The target is subunit F of a V-type ATP synthase from Bacillota, or possibly one domain of it. The binding site combines a largely nonpolar helix with neighboring strands and loops, and the starting design is a 92-residue minibinder with three helices.

Target sequence: MKFFVLSDKPDVYLGMRLAGMDGAVVENRTEALDKIREIVAAKEVGILLITGELMDQCEPELTAIRRDNRLPVMTRISDRSGESATKGLERYVHESLGINL

Starting binder sequence: SEEKKEELKEAVKELLEIQRGSRKEMKESLEEVFENNGPDNPEAIARAIERIQSKLFRKLQPKVKELLKKFPAEKVEKVVDSLDSAVLKEDD

In silico complex, binder last:
């Protein structure tokens, strides 16, 4: 199984790279979606880690991609540059359950 | 300039050594979670990743952030790529 980190935050990317995970830094939604489609087509990655703000920008397209592909599993990781753990949890609950907190 | 370049190399080398044992633990934890739950339980995988990222951020991310105050991310990335290969070879 292979992991890949995709982020617009260099400190998150470098931290994960130092922990031994492959990845890429992208600057915007267009670059991210191009990379995600490449990763999905290559079928070598089992788990794709995406920082939350970048993932949010890509979500309309990610819904379609996830519908058509079981792998990679796309998982949100913490975005240190502005998001608290509480805010991330509220967004997750709202998006998954439709409940406002 | 050469003094700062050497400073960057030593800082990255230290970070790579600190994370050597954690890299194996993280990989094994994620593989176990994926094997036990598969792609049909992404919430279990997300929880495992949150735990691993919390440990990583506590020890490593403050140091990476301080390094990026001194050096451009592109230079840090190039040094990480160079030294990561060298550190792995020193394990023989």
């Amino acid at each position: 199984m292979k992991f890949f980190v995709l982020s617009d935050k260099p400190d998150v990317y470098l931290g994960m790279r130092l922990a031994g995970m492959d990845g890429a830094v992208v600057e915007n939604r267009t670059e991210a979606l191009d990379k995600i489609r490449e990763i999905v087509a290559a079928k070598e990655v089992g788990i794709l880690l995406i920082t939350g703000e970048l993932m949010d920008q890509c979500e309309p397209e990610l819904t379609a991609i996830r519908r058509d592909n079981r792998l990679p599993v796309m998982t949100r990781i913490s975005d240190r540059s502005g998001e608290s753990a509480t805010k991330g949890l509220e967004r997750y609950v709202h998006e998954s359950l439709g409940i406002n907190l | 300039s050469e003094e700062k370049k050497e400073e960057l190399k030593e800082a990255v080398k230290e970070l790579l050594e600190i994370q050597r044992g954690s890299r194996k633990e993280m990989k094994e934890s994620l593989e176990e979670v994926f094997e036990n739950n598969g792609p049909d339980n992404p919430e279990a995988i997300a929880r495992a990743i949150e735990r691993i990222q919390s440990k990583l951020f506590r020890k490593l991310q403050p140091k990476v952030k301080e390094l990026l105050k001194k050096f451009p991310a592109e230079k840090v990335e190039k040094v990480v790529d160079s030294l990561d290969s060298a550190v792995l070879k020193e394990d023989d």

All structures and changes in binding described here are computed from modelled interfaces, not measured. Each candidate carries several binder mutations and is compared with the parent, the best design up to that point.

## Candidate 1

F34L, A46L, V64R and K65Y alter the starting design. Phe34 rests against target Met1, Ile47 and Leu71, Ala46 grazes Thr75, Val64 meets Asp11 and Leu14, and Lys65 lies near the similarly charged Arg80. Predicted affinity is lower, and the starting design is kept. No reliable pose emerges, although shrinking Phe34 and adding charge beside target Leu14 could both weaken nonpolar contact.

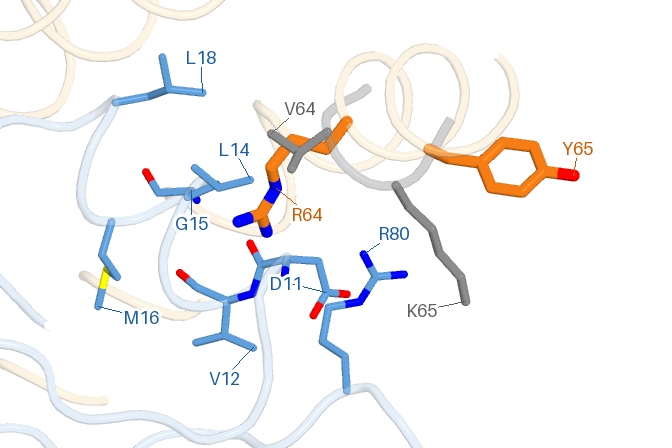
V64R and K65Y, overlaid on the parent pose near target Asp11, Leu14 and Arg80, with old side chains gray, new ones orange and target residues blue. In every panel, a dashed line is a polar contact in that particular model; the text counts only contacts that most of the models share.

## Candidate 2

E43T changes a residue without steady target contact, while A46E and I49F change residues beside target Thr75; Ile49 also touches target Leu49. The calculation disfavors this set, and it is dropped. The binder's placement is uncertain, so crowding of the target's strands by phenylalanine is only a possibility.

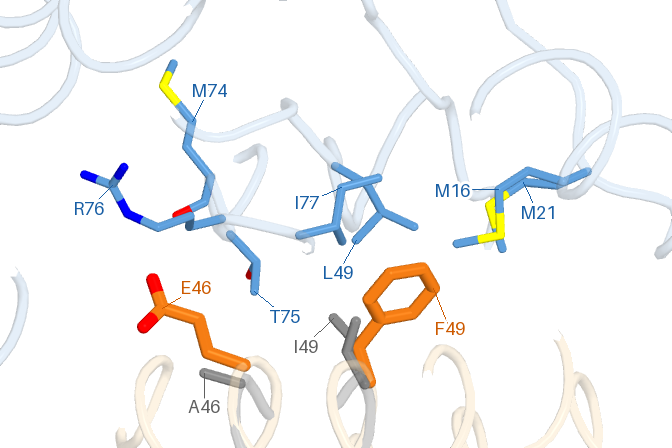
I49F and A46E, overlaid on the parent pose near target Leu49 and Thr75.

## Candidate 3

R23L and K65Q remove positive charges near target Arg17 and Arg80, respectively, and Arg23 also contacts Ala19 and Gly20. P39R replaces a loop proline lying against target Leu71. Predicted affinity is lower, so the parent stays. Without a dependable pose, it is unclear whether losing the proline outweighs any relief of charge repulsion.

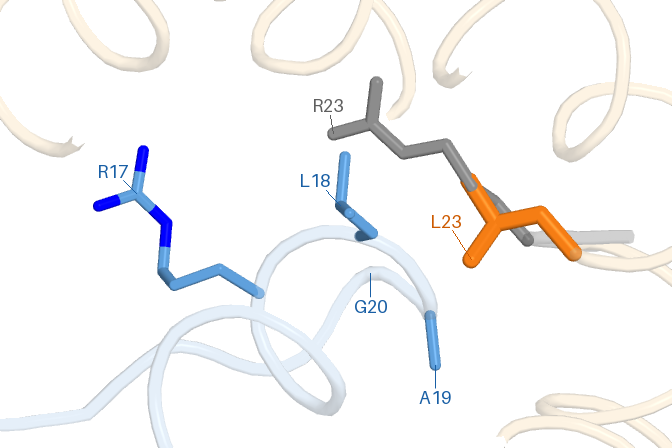
R23L beside target Arg17, Leu18, Ala19 and Gly20.

## Candidate 4

L60V shortens a side chain touching target Gly15 and Leu18, and Q61L replaces a glutamine hydrogen-bonded to the backbone of target Asp11. The pair is favored by the calculation and becomes the parent. Val60 keeps only the Leu18 contact, Leu61 lies against Asp11, and binder Phe34 gains target Val73. Nonpolar contact may suit position 61, but neither mutation is tested alone.

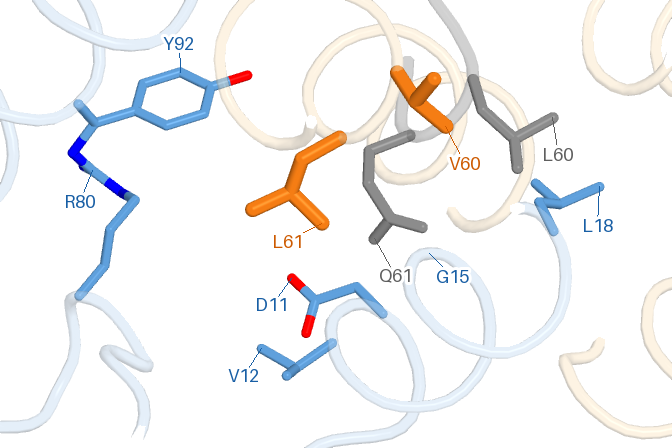
Q61L and L60V near target Asp11, Gly15 and Leu18.

## Candidate 5

Q53Y, P62W and D81Y introduce aromatic rings. Gln53 hydrogen-bonds to the backbone of target Ser78, Pro62 has no stable contact, and Asp81 forms a salt bridge with target Arg17. The candidate has lower predicted affinity and is discarded. Its pose is unresolved; giving up these polar interactions for bulk is a plausible cost.

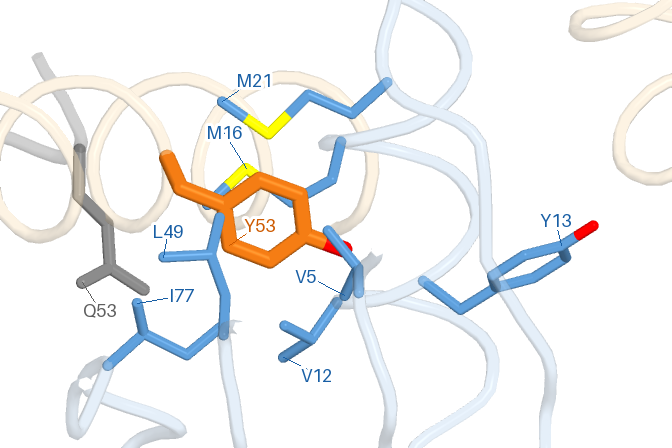
Q53Y, overlaid on the parent pose near target Met16, Leu49 and Ile77.

## Candidate 6

F57N replaces a ring that has no steady contact in this parent, and V64I enlarges a residue touching target Asp11 and Leu14. Predicted affinity is about the same, and neither is retained. Asn57 only brushes target Gly82 and Glu83. Ile64 additionally reaches Leu18, while binder Phe34 loses Val73, so small changes may cancel.

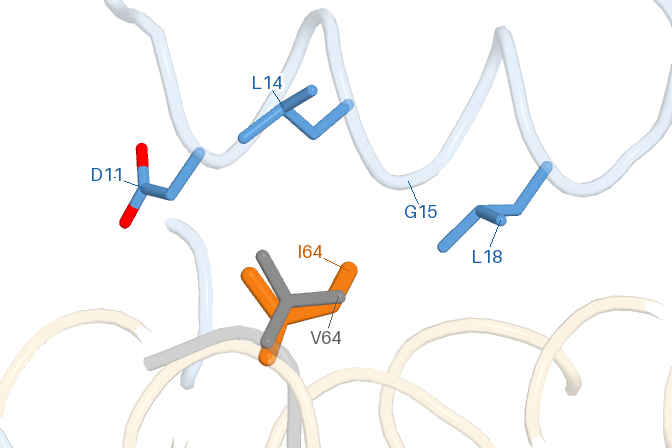
V64I near target Asp11, Leu14 and Leu18, with the parent overlaid on the new pose.

## Candidate 7

L56K and L61F replace leucines against target Ala19 and Asp11, respectively. E77D shortens a glutamate that hydrogen-bonds to target Tyr13 and touches Leu14. The calculation strongly disfavors the candidate, which is set aside. No credible pose is found, but a lysine against the target's nonpolar helix would probably be costly to bury.

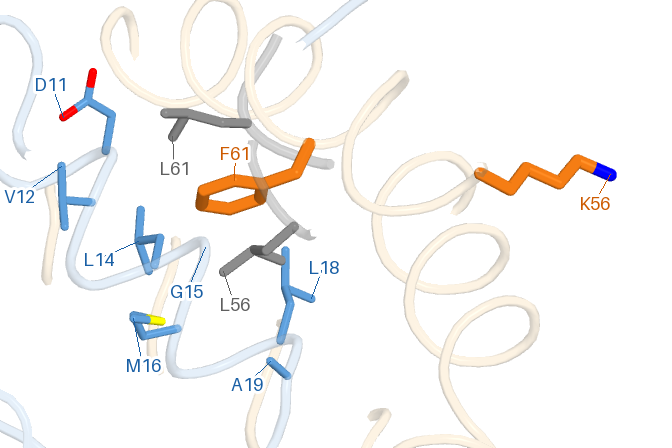
L61F and L56K, overlaid on the parent pose near target Asp11, Met16 and Ala19.

## Candidate 8

P39S and L56M change the residues contacting target Leu71 and Ala19, respectively. Predicted affinity falls, and the parent stands. The modelled complex is too uncertain to assign a cause, though both mutations add flexibility, which can make binding more costly.

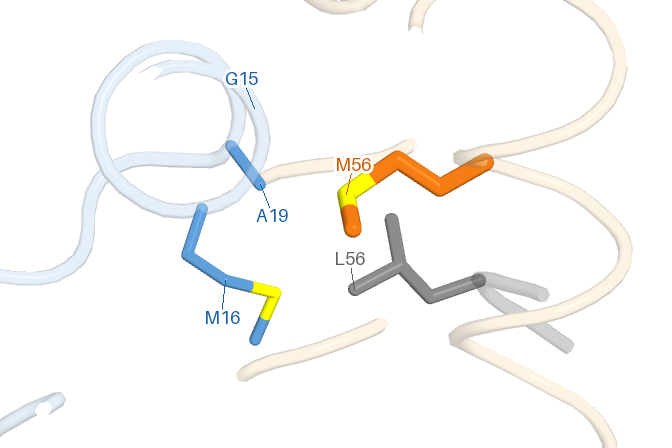
L56M beside target Gly15, Met16 and Ala19.

## Candidate 9

L16F, F34Y and D40W each add bulk. Leu16 touches target Leu18, Phe34 sits among Met1, Ile47, Leu71 and Val73, and Asp40 forms a salt bridge with Arg70. This combination is disfavored by the calculation and goes no further. The pose is in doubt, but tryptophan cannot keep the salt bridge, and a hydroxyl may fit poorly in the nonpolar patch.

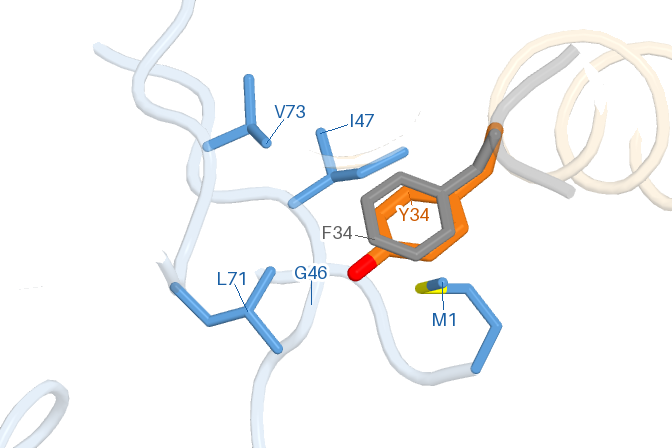
F34Y, overlaid on the parent pose near target Met1, Ile47, Leu71 and Val73.

## Candidate 10

The mutations are I49V, Q53E, F57N and D84N. Ile49 touches target Leu49 and Thr75, Gln53 bonds to the Ser78 backbone, Phe57 lacks a steady partner, and Asp84 pairs with Arg17. Predicted affinity is much higher, and all four enter the new parent.

Asn57 now hydrogen-bonds to the backbone of target Ser78, Arg80 and Ser81. Glu53 keeps the Ser78 bond and adds contact with Ile77, Val49 preserves the old contacts, and Asn84 trades the salt bridge for a bond to the Arg17 backbone. Polar side chains seem well matched to the loop's exposed backbone. F57N brought no gain in candidate 6, however, so any benefit probably depends on the accompanying mutations.

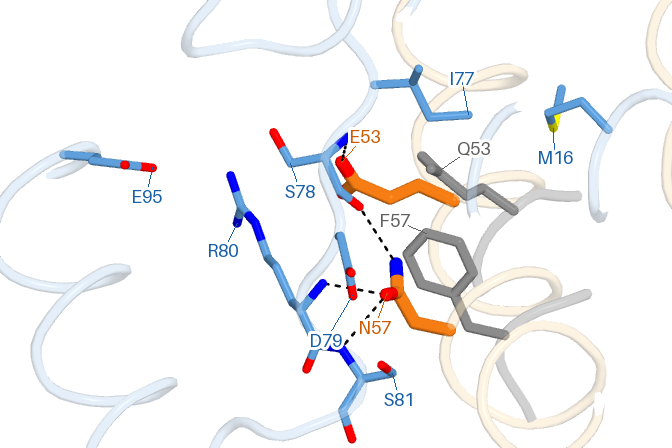
F57N and Q53E beside target Ile77, Ser78, Asp79, Arg80 and Ser81.

## Candidate 11

Q19V, N57I and E77V make polar residues nonpolar. Gln19 touches target Leu18, Asn57 bonds to the loop from Ser78 to Ser81, and Glu77 bonds to Tyr13. The result is a much lower predicted affinity, and the parent is retained. The pose shifts: Ile57 leaves the loop and grazes target Leu89, Val19 scarcely reaches Leu18, and Val77 touches Tyr13 without bonding. Lost hydrogen bonds likely contribute.

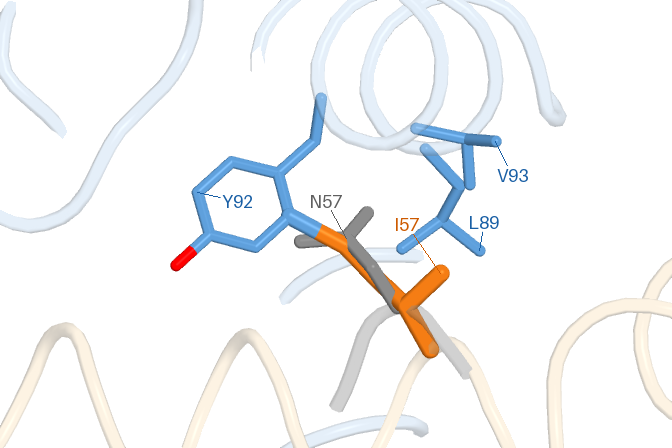
N57I near target Leu89, Tyr92 and Val93, with the parent overlaid on the new pose.

## Candidate 12

L30Y replaces a leucine against target Phe3 and Ile47, and V64I enlarges a valine against Asp11. The calculation disfavors the pair, which is not kept. Tyr30 bonds to the backbone of target Met1 and touches Lys2, but leaves Phe3 and Ile47, while Ile64 adds nothing new. Binder Lys27 also loses its bond to target Gly20. These mixed changes do not clearly explain the decline.

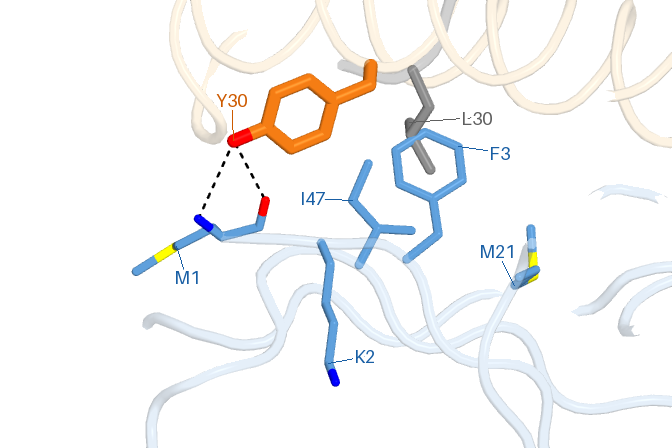
L30Y beside target Met1, Lys2, Phe3 and Ile47.

## Candidate 13

L30Y returns with K55L and V60L. Leu30 contacts target Phe3 and Ile47, Lys55 has no lasting contact, and Val60 touches Gly15. Predicted affinity is higher, making this the parent. Tyr30 bonds to the Met1 backbone and this time stays against Phe3. The restored Leu60 spans target Gly15, Leu18 and Ala19, while Leu55 remains off the interface. Fuller coverage of the helix may help, and the contrast with candidate 12 argues against crediting Tyr30 alone.

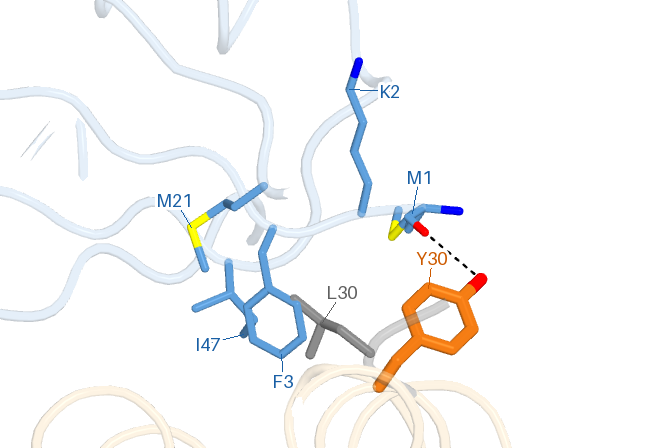
L30Y near target Met1, Phe3 and Met21.

## Candidate 14

Q19W, E50W and V80D come next. Gln19 bonds to the backbone of target Leu18, Glu50 has no steady contact, and Val80 touches Arg17 and Leu18. Strongly disfavored by the calculation, the candidate is dropped. The binder adopts a different pose, with Trp19 against target Phe3, Ala19 and Met21, and Trp50 against Leu89. Asp80 touches Leu18 but forms no salt bridge with Arg17. Added bulk and a charge beside leucine may make the parent arrangement unfavorable.

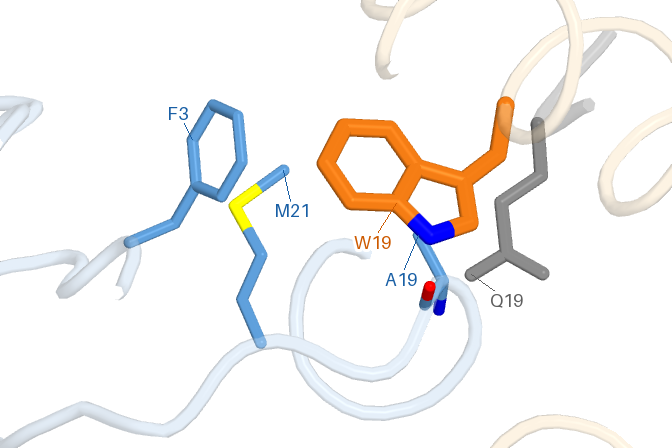
Q19W near target Phe3, Ala19 and Met21, with the parent overlaid on the new pose.

## Candidate 15

M26L, I52V and V64H alter nonpolar residues. Met26 touches target Met21, Ile52 sits among Phe3, Met16, Met21 and Leu49, and Val64 meets Asp11 and Leu14. Predicted affinity is lower, leaving the parent in place. Leu26 adds Phe3 and Ala19 and His64 keeps the old partners, but Val52 loses Met21 and Leu49, and binder Tyr30 loses its Met1 bond. The shorter valine may underfill its pocket.

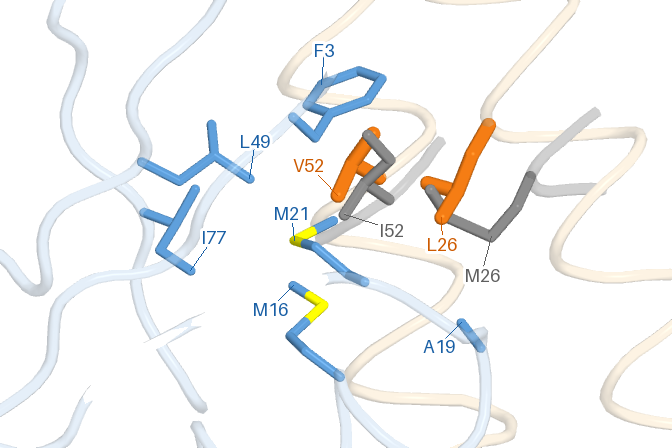
I52V and M26L among target Phe3, Met16, Met21 and Leu49.

## Candidate 16

Q19I replaces the glutamine bonded to target Leu18, M26N the methionine against Met21, and V64W the valine against Asp11 and Leu14. Predicted affinity drops sharply, and none is kept. No pose can be trusted, although a lost hydrogen bond, a polar group in a nonpolar patch and an oversized ring are all possible causes.

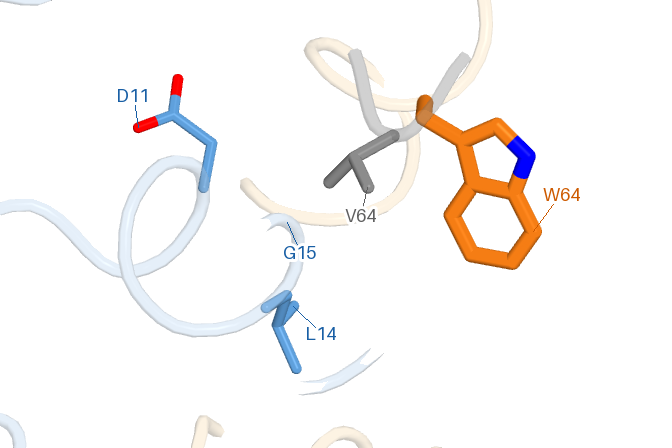
V64W, overlaid on the parent pose near target Asp11, Leu14 and Gly15.

## Candidate 17

L15E, L61W and A73L are combined. Leu15 touches target Leu18, Leu61 meets Asp11, Val12 and Asp79, and Ala73 grazes Leu14. The calculation disfavors this set by a wide margin, so the parent remains. Trp61 bonds to the Val12 backbone and reaches Ile77 and Ser78, and Leu73 meets Pro10. However, Glu15 loses Leu18, and binder Phe34 loses target Met1, Lys2 and Phe3. These losses apparently outweigh the new contacts.

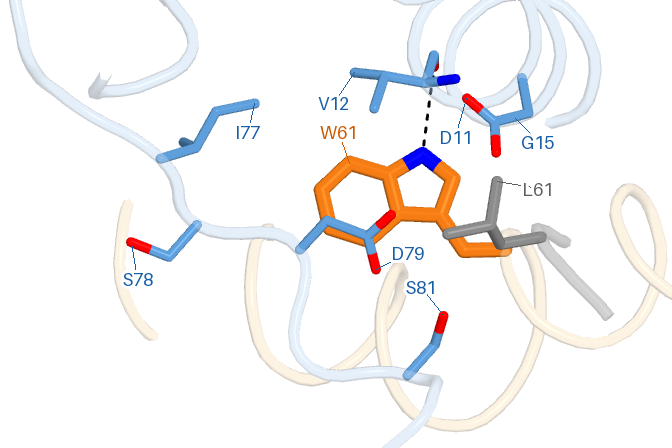
L61W among target Asp11, Val12, Ile77, Ser78 and Asp79.

## Candidate 18

Q19N shortens the residue bonded to the backbone of target Leu18. A73F and V80I enlarge residues that, respectively, skim Leu14 and touch Arg17 and Leu18. The calculation favors this candidate, and it becomes the parent. Asn19 preserves the bond, Phe73 covers target Pro10, Tyr13 and Leu14, and Ile80 adds Leu14. Burying more of the target helix probably helps, though the individual contributions are not separated.

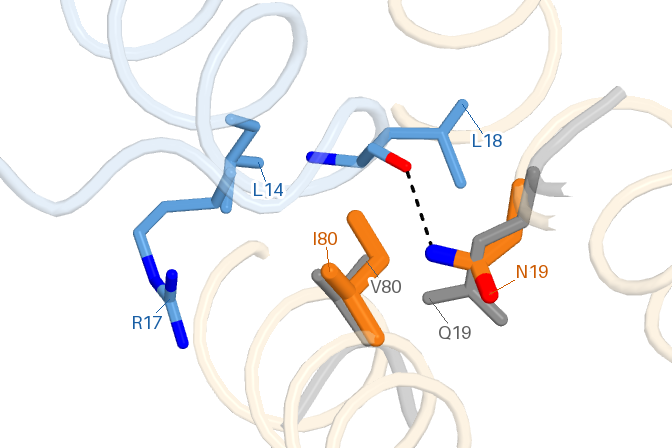
V80I and Q19N near target Leu14, Arg17 and Leu18, with the parent overlaid on the new pose.

## Candidate 19

E74K reverses a charge with no steady target partner, and V76I enlarges a residue touching target Leu14. Predicted affinity is essentially unchanged, and the parent is kept. Lys74 stays clear of the target and Ile76 still touches only Leu14, consistent with the neutral result.

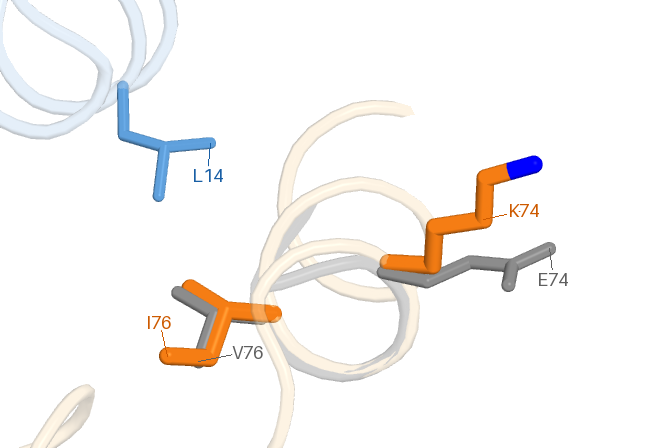
V76I and E74K, shown with target Leu14.

## Final design and target preferences

The best design is candidate 18, which has a confidently modelled interface and much higher predicted affinity than the start. It carries Q19N, L30Y, I49V, Q53E, K55L, F57N, Q61L, A73F, V80I and D84N.

Final binder sequence: SEEKKEELKEAVKELLEINRGSRKEMKESYEEVFENNGPDNPEAIARAVERIESLLNRKLLPKVKELLKKFPFEKVEKVIDSLNSAVLKEDD

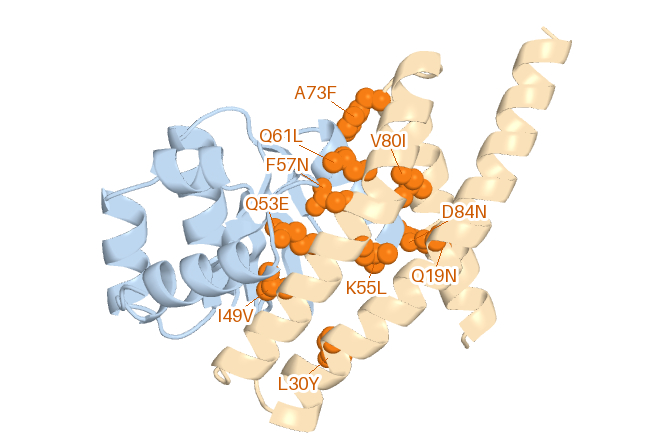
The final complex, with the target pale blue, the binder pale orange and side chains that differ from the start as orange spheres.

The predictions favor nonpolar coverage of the target helix from Pro10 to Ala19, supplied by binder Leu15, Leu56, Leu60, Leu61, Val64, Phe73 and Ile80. They also favor covering the patch around target Phe3, Met21, Ile47 and Leu49, using binder Met26, aromatic rings at 30 and 34, and isoleucine at 52.

Around these patches, the favored designs place polar side chains on target backbone: Asn19 on Leu18, Tyr30 on Met1, Glu53 and Asn57 on Ser78, and Asn84 on Arg17. They retain binder Glu77 bonded to target Tyr13, and salt bridges from binder Asp40 and Asp81 to target Arg70 and Arg17.

The calculation disfavors candidates with charge at binder positions 15, 56, 64 or 80, large rings at 19, 49, 53, 61 or 64, nonpolar replacements for Asn57 or Glu77, or loss of Pro39. Because every mutation was evaluated alongside others, these preferences are inferences from combinations.